The target is the putative beta-lactamase-inhibitor-like PepSY-like domain-containing protein from Flavobacteriales.

Target sequence: MKTVTFLVAVLLGTASLFAQDMAESQVPSVVLNTFKKDFPKASDVEWERHGEQYNVEFEIGWFNDYEAWFDQSGKMIKYSEEISESDIPQAIKETIKTQFVDYSIDDAKKFTENKTESFWVEIEKGNDERHLHFSADGQLIQNK

Starting minibinder: QPKRPDFSMAELESAHELMDQIVEAMKEKGLSEEQQEAVIYGVKTNPGMNLDKMRALLRLVRQ

Structure prediction before any mutation:
């Protein structure tokens, strides 16, 4: 019992440490300081380590979901905001209508990186789901 | 996963204000924390929610 119980507790503790969201105390102070400065009203904050980057998911108010990515020096690389279909540039909606006939828009996010806006759009038709990225002028950026 | 309401950026400020008012009204009426959480969850996970429906909900809570 002692050996088996001890191994299970260690494995569960270790798995929890590496498999779950980062605790705020594990985030470098320079990253936290930049985040709190840029998003002072953030709530429901969840951190993850993504390789050498720090990813944070958060809300502002009741209905807006955000993500941001920081490098190890605390520089924000990019951020995203969930947006409604009505906030998607018309050029993008026209591209979807003409090139993805009978797909519906399911979700959309606006990305800001180096003062450039781009748009991630999830579309679906039956069981076929696609994740597309567009420039604001409606040009499809290489999707995965 | 449940879908969220589809508020445009122009609508978001009003939606936030209405939600604050709904929460305040529920507290004034003495709804339990469980009841308040259920209402909040219902608003936040209803893709058909709009400002008019939130205004109607606020009126209902205030009755």
């Amino acid at each position: 019992m002692k050996t088996v119980t001890f191994l299970v507790a260690v494995l569960l503790g270790t798995a929890s440490l590496f498999a779950q969201d980062m605790a705020e105390s594990q985030v470098p102070s320079v990253v936290l300081n930049t985040f709190k400065k840029d998003f002072p009203k953030a709530s429901d904050v969840e951190w993850e380590r993504h390789g050498e980057q720090y990813n944070v998911e958060f809300e502002i108010g009741w209905f807006n979901d955000y993500e941001a990515w920081f490098d190890q020096s605390g520089k924000m690389i990019k951020y995203s905001e969930e947006i409604s279909e009505s906030d998607i540039p018309q050029a993008i909606k026209e591209t979807i209508k003409t090139q993805f006939v009978d797909y519906s828009i399911d979700d959309a996010k606006k990305f800001t990186e180096n003062k450039t806006e781009s748009f991630w759009v999830e579309i679906e038709k039956g069981n076929d789901e696609r994740h597309l990225h567009f420039s604001a002028d409606g040009q499809l950026i290489q999707n995965k | 996963q449940p879908k969220r309401p589809d508020f445009s950026m122009a609508e978001l400020e009003s939606a936030h204000e209405l939600m604050d008012q709904i929460v305040e009204a529920m507290k004034e009426k003495g709804l339990s924390e469980e009841q308040q959480e259920a209402v909040i969850y219902g608003v936040k996970t209803n893709p058909g929610m709009n400002l008019d429906k939130m205004r109607a909900l606020l009126r209902l809570v205030r009755q």

Every structure here is computed rather than measured, so take each effect on binding as a prediction.

Will the target be bound less tightly after the binder mutation D20L?

Prediction: Yes, less tightly. Asp20, in the binder's first helix, hydrogen-bonds to the target's Trp62. Leucine's side chain cannot make that bond, which may explain the loss, although the mutant cannot be placed reliably on the target. The starting design remains the incumbent, the best so far.

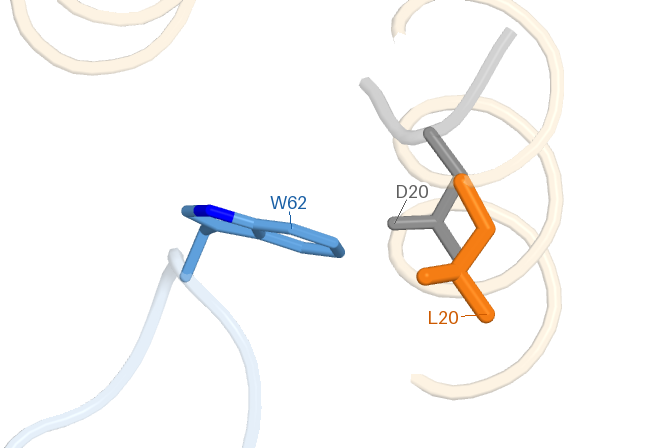
D20L is shown beside the target's Trp62, with the old side chain gray, the new one orange and the target residue blue. Each close-up shows one of several predicted models, with close polar atoms joined by dashes; a bond that most other predictions lack is treated as absent in the text.

Can you tell me whether binding gets worse or better with the F7L mutant?

Prediction: Worse, most likely. Phe7, in a binder loop, rests against the target's Phe63. The mutant's binding position is uncertain, so we can only infer that leucine is a poor substitute for an aromatic ring here.

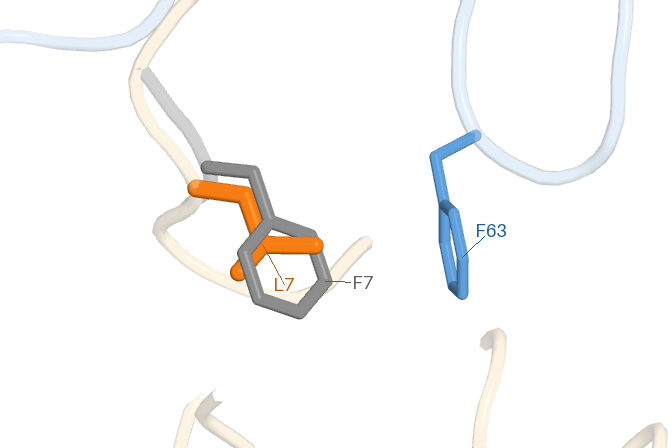
F7L is shown near the target's Phe63, with the mutant laid onto the earlier design's pose.

If H16N were the only difference from the incumbent, would binding remain the same?

Prediction: No, it would increase greatly. In the first helix, His16 lies against the target's Gly61, Trp62 and Phe63, and hydrogen-bonds to Asn64 and the backbone of Trp62. Asn16 gives up the packing against the aromatic residues, keeps the rest and adds a hydrogen bond to the backbone of Phe63. The binder's Leu12 now reaches Phe63 too. The compact amide probably fits this target loop better than a ring does, and H16N is carried forward.

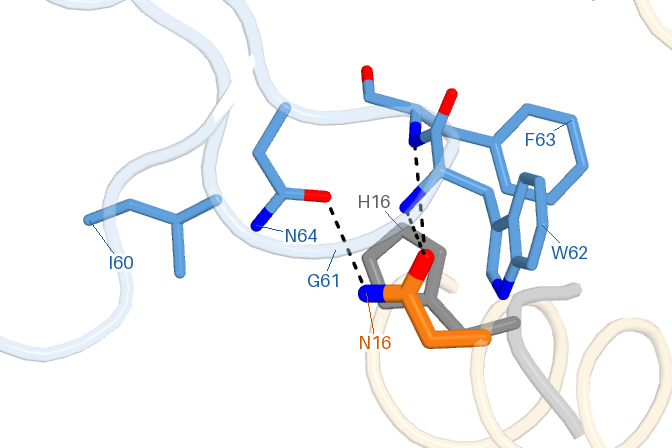
H16N is shown with the target's Ile60, Gly61, Trp62, Phe63 and Asn64.

Is the K44I mutant expected to keep, gain or lose binding?

Prediction: Likely to keep it. Lys44, in the binder's second helix, forms a salt bridge with the target's Glu59, leans on Trp62 and hydrogen-bonds to its backbone. Isoleucine only grazes Trp62 and Phe63. The binder's Leu12 also leaves Phe63, and its Asn16 loses the bonds to the target's Asn64 and Phe63 backbone. The contacts do not explain why these losses are tolerated. Lys44 stays.

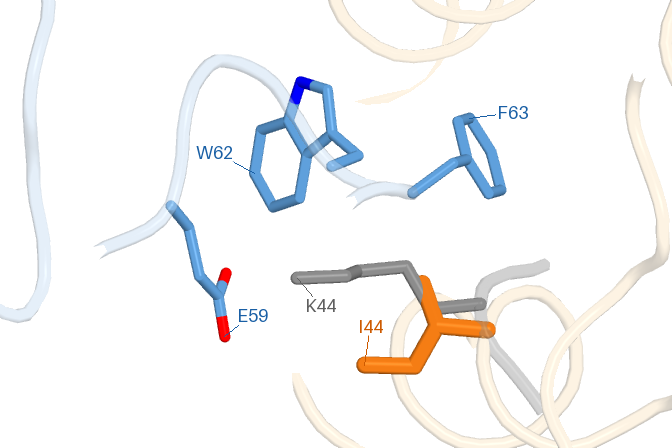
K44I is shown with the target's Glu59, Trp62 and Phe63.

Does D6T/D20Y turn this into a better or a worse binder?

Prediction: A worse binder. In the binder's loop, Asp6 touches the target's Ser84; threonine extends that contact to Glu82 and Ile83 and hydrogen-bonds to Glu82. Tyr20, however, merely brushes the target's Trp62, where Asp20 makes a hydrogen bond. The binder's Asn16 gains packing against Trp62 but loses its bonds to Asn64 and the Phe63 backbone. Blaming position 20 would agree with D20L, but neither mutation is tested alone.

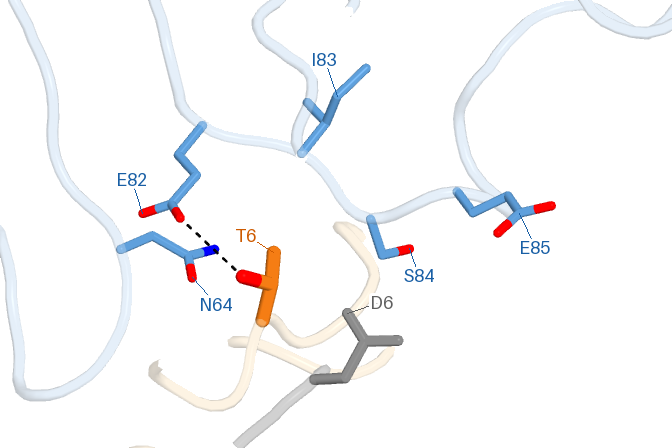
D6T is shown with the target's Asn64, Glu82, Ile83, Ser84 and Glu85.

Will the target be bound less tightly after L12Y?

Prediction: Yes, less tightly. Leu12, in the first helix, sits against the target's Phe63 and Asn64. Tyrosine keeps the Asn64 contact and hydrogen-bonds to the backbone of the target's Glu82, but lets go of Phe63. The new bond apparently does not repay the lost packing.

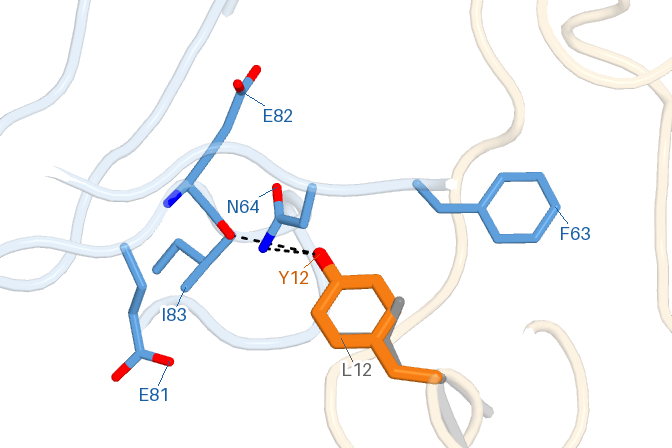
L12Y is shown with the target's Phe63, Asn64, Glu81, Glu82 and Ile83.

Can you tell me whether binding gets worse or better with M9I?

Prediction: Most likely neither. Met9, in the first helix, lies against the target's Ile83 and Asp87, and its backbone hydrogen-bonds to Asp87. Isoleucine, also hydrophobic, preserves all of this, which fits the unchanged result. The incumbent keeps Met9.

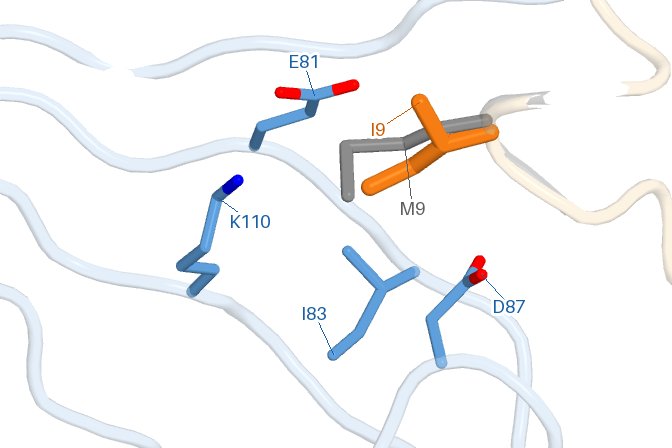
M9I is shown with the target's Glu81, Ile83, Asp87 and Lys110, the old binder laid onto the new pose.

If S14E were the only difference from the incumbent, would binding remain the same?

Prediction: Yes, it would remain about the same. Ser14 belongs to the binder's first helix but has no consistent contact with the target, and neither does glutamate. The added charge presumably falls outside the interface, and the mutation is not kept.

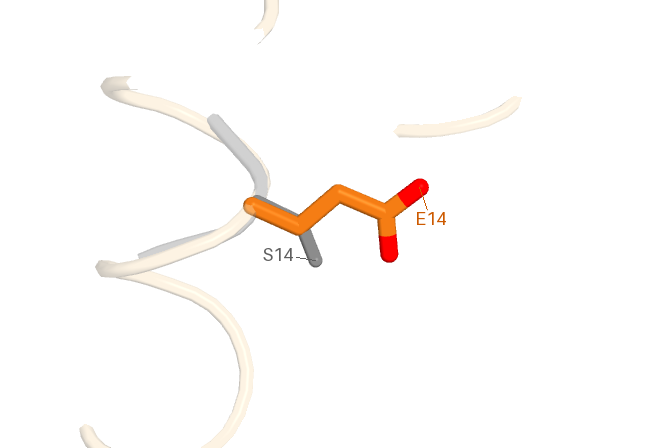
S14E is shown with no target residue close enough to be drawn.

Would you expect the A15Y/M54W mutant to keep, gain or lose binding?

Prediction: Likely to lose a great deal. Ala15 in the binder's first helix and Met54 in its third both touch the target's Phe63. With the substitutions, no dependable bound arrangement emerges. The large rings may crowd the space that Phe63 occupies, though we cannot assign the damage to either one.

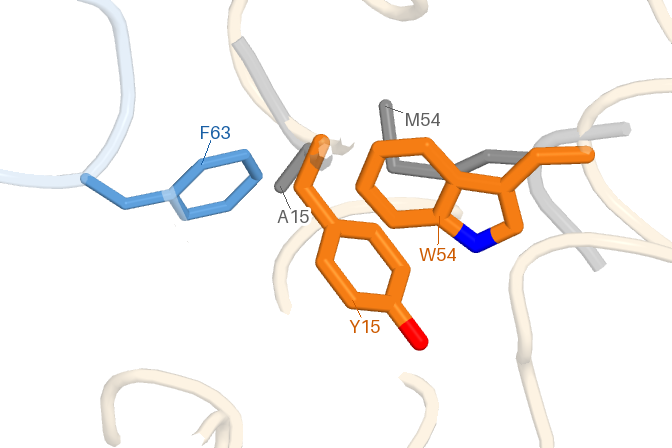
A15Y/M54W is shown with the target's Phe63.

Does F7W make this a better or a worse binder?

Prediction: A much worse binder. Like Phe7, tryptophan meets the target's Phe63, and its backbone adds a hydrogen bond to Ser84. The binder's Arg4 trades its salt bridge with the target's Asp65 for a bond to the Phe63 backbone, and the binder's Asp6 gains bonds to the target's Ser84 and Glu85 backbone. Meanwhile the binder's Pro5 leaves Phe63, and its Met9 loses the backbone bond to the target's Asp87. The larger ring seems to rearrange the loop at a cost that the new bonds cannot cover.

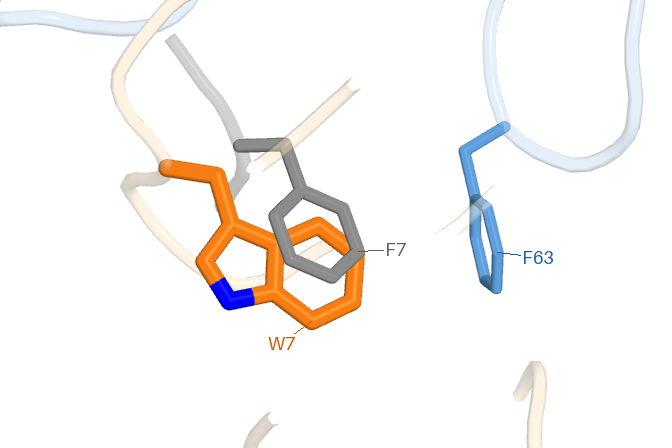
F7W is shown with the target's Phe63.

Will the target be bound less tightly after L12R/K44R?

Prediction: No, more tightly. Arg12 retains leucine's packing against the target's Phe63 and Asn64, and adds a salt bridge with Glu81 and hydrogen bonds to the backbones of Phe63 and Glu82. Arg44 keeps lysine's links to the target's Glu59 and Trp62 backbone, but not its packing against Trp62, and the binder's Asp6 slips off the target's Ser84. Arginine's long stem and positive tip plausibly suit this aromatic and acidic surface, although neither mutation can be credited alone. Both join H16N in the incumbent.

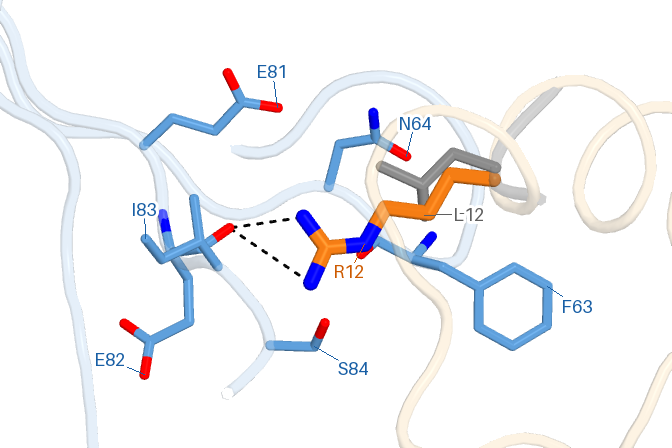
L12R is shown with the target's Phe63, Asn64 and Glu81 through Ser84.

Can you tell me whether binding gets worse or better with F7R?

Prediction: Worse, most likely. Arg7 still touches the target's Phe63, and its backbone bonds to Ser84. The binder's Arg12 gains a salt bridge with the target's Asp87 but loses its bonds to the Phe63 and Glu82 backbones. The binder's Arg44 reaches Phe63, while its Met9 leaves the target's Ile83. With leucine and tryptophan also predicted to do worse, position 7 appears to need phenylalanine's particular shape.

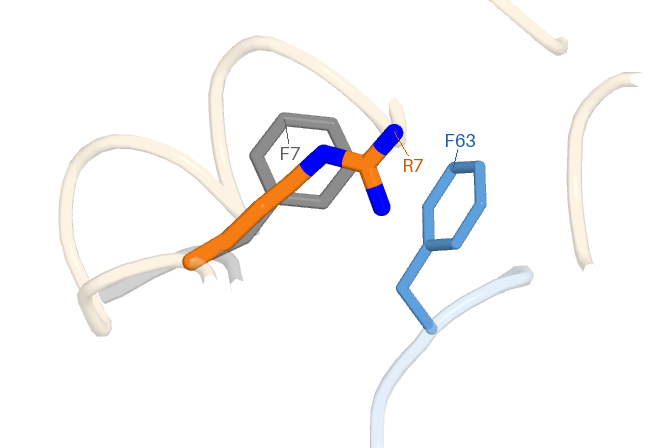
F7R is shown with the target's Phe63.

If A15K were the only difference from the incumbent, would binding remain the same?

Prediction: No, it would decrease sharply. The binder's Ala15 offers just a methyl group to the target's Phe63, and the lysine mutant has no trustworthy placement. A long, charged chain probably fits poorly against that ring. A need for a small residue here would also fit A15Y/M54W.

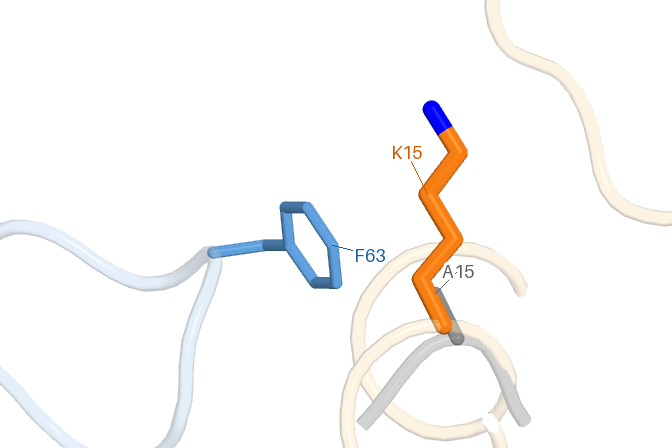
A15K is shown near the target's Phe63, with the mutant laid onto the earlier design's pose.

Is M9I, now made alongside Arg12 and Arg44 in the binder, expected to keep, gain or lose binding?

Prediction: Likely to keep it. Met9 now touches the target's Glu81 as well as Ile83 and Asp87. Isoleucine matches those contacts and keeps the backbone bond to Asp87, so once again the swap looks neutral and is not adopted.

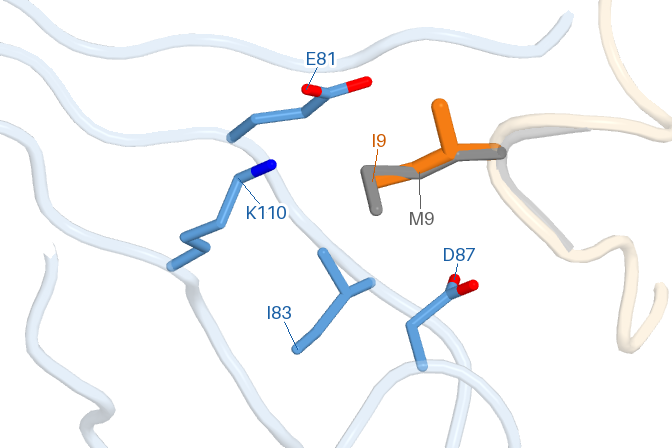
M9I is shown with the target's Glu81, Ile83, Asp87 and Lys110.

Does M54I turn the incumbent into a better or a worse binder?

Prediction: Neither; it stays comparable. From the third helix, isoleucine contacts the target's Phe63 as methionine does. This suggests some freedom among medium-sized hydrophobic side chains, and the binder retains Met54.

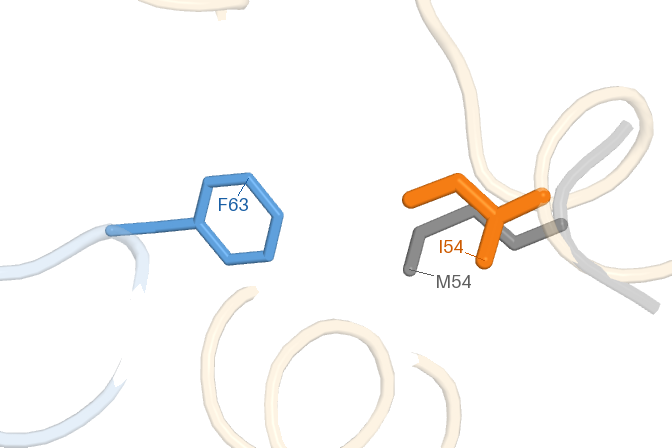
M54I is shown with the target's Phe63.

Will the target be bound less tightly after R4Q?

Prediction: No, about equally tightly. Arg4, in the binder's opening loop, forms a salt bridge with the target's Asp65, which neutral glutamine hardly reaches. That bridge seems to contribute little, as is common when water competes for the charges. The incumbent is unchanged.

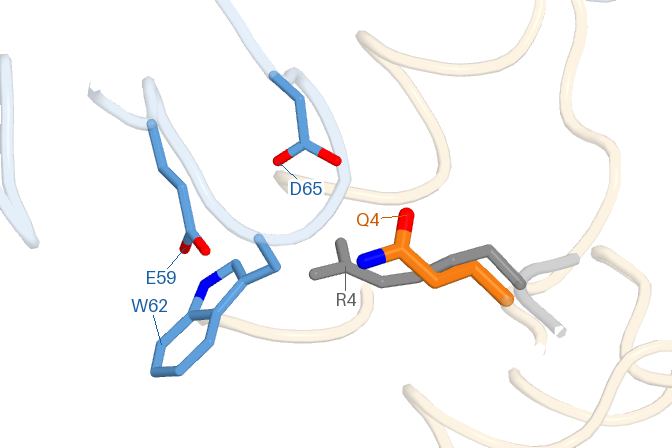
R4Q is shown with the target's Glu59, Trp62 and Asp65.

Can you tell me whether binding gets worse or better with M9L?

Prediction: Better, most likely. Like methionine, leucine rests against the target's Glu81, Ile83 and Asp87, with the same backbone bond to Asp87, while the binder's Arg12 loses its salt bridge with Glu81. These contacts do not account for the gain. Leucine may simply fit better than flexible methionine or isoleucine, which branches nearer the backbone. M9L is carried forward.

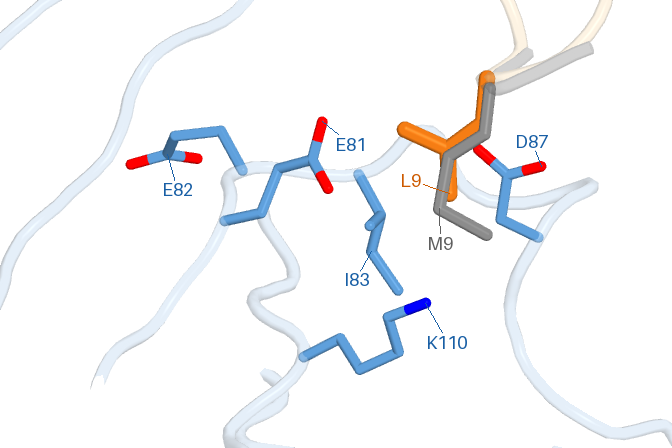
M9L is shown with the target's Glu81, Glu82, Ile83, Asp87 and Lys110.

If S8V were the only difference from the incumbent, would binding remain the same?

Prediction: No, it would decrease greatly. Ser8, in the loop just before the binder's first helix, only skims the target's Ser84, Ser86 and Asp87. Valine presses against Asp87 and the binder's Asp6 regains Ser84, but the binder's Arg12 loses both its packing against the target's Phe63 and its bond to that backbone. Serine often caps the start of a helix, so valine may unsettle the segment that carries Arg12. Ser8 stays.

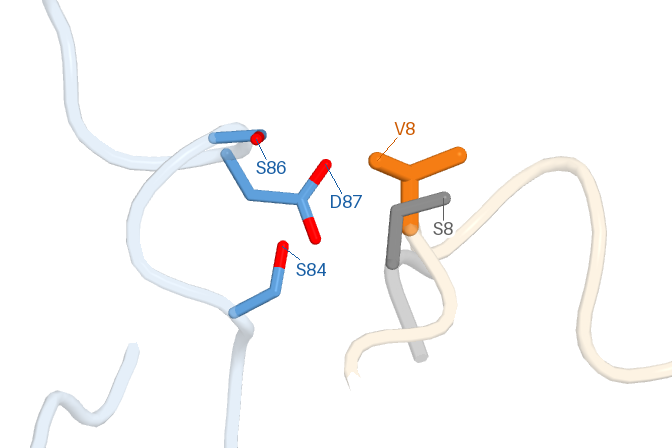
S8V is shown with the target's Ser84, Ser86 and Asp87.

The best design overall is M9L/L12R/H16N/K44R, which has a confidently modelled interface and is predicted to bind far better than the starting minibinder.

Final sequence: QPKRPDFSLAERESANELMDQIVEAMKEKGLSEEQQEAVIYGVRTNPGMNLDKMRALLRLVRQ

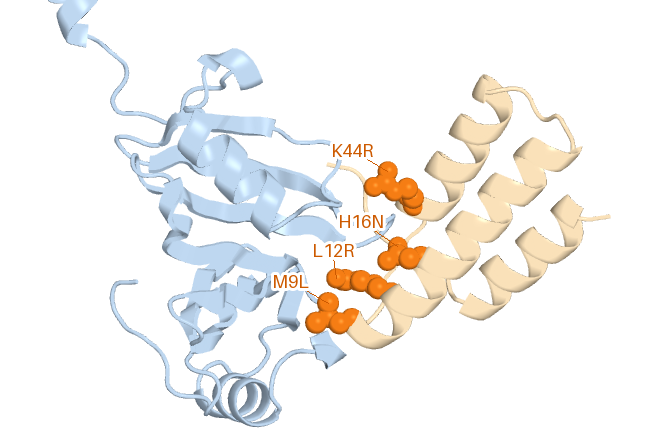
The whole final complex is shown with the target pale blue, the binder pale orange and the side chains that differ from the start as orange spheres.

What, then, does this target want from a binder? The predictions favor a close hydrophobic fit around its loop residues Trp62 and Phe63. The binder's Pro5, Phe7, Ala15, Met19, Val43 and Met54 surround Phe63, while its Met19, Val23 and Ile40 meet Trp62. Among the residues tried, phenylalanine is preferred at position 7 and small alanine at 15, while 54 accepts methionine or isoleucine.

Around that core, they favor polar binder side chains that hydrogen-bond to the same loop: Asn16 to its backbone, Asp20 to Trp62, and Arg12 and Arg44, tested only as a pair, to its backbone as well. Leucine is the preferred residue at binder position 9, against the target's Glu81, Ile83 and Asp87. The salt bridges from binder positions 4 and 44 each appear dispensable.

The predictions argue against bulk or charge at binder position 15, tyrosine at 12, valine in place of Ser8, and giving up Phe7 or Asp20. They also discourage adding contacts at the edge of the interface when that disturbs the fit around the target's Phe63.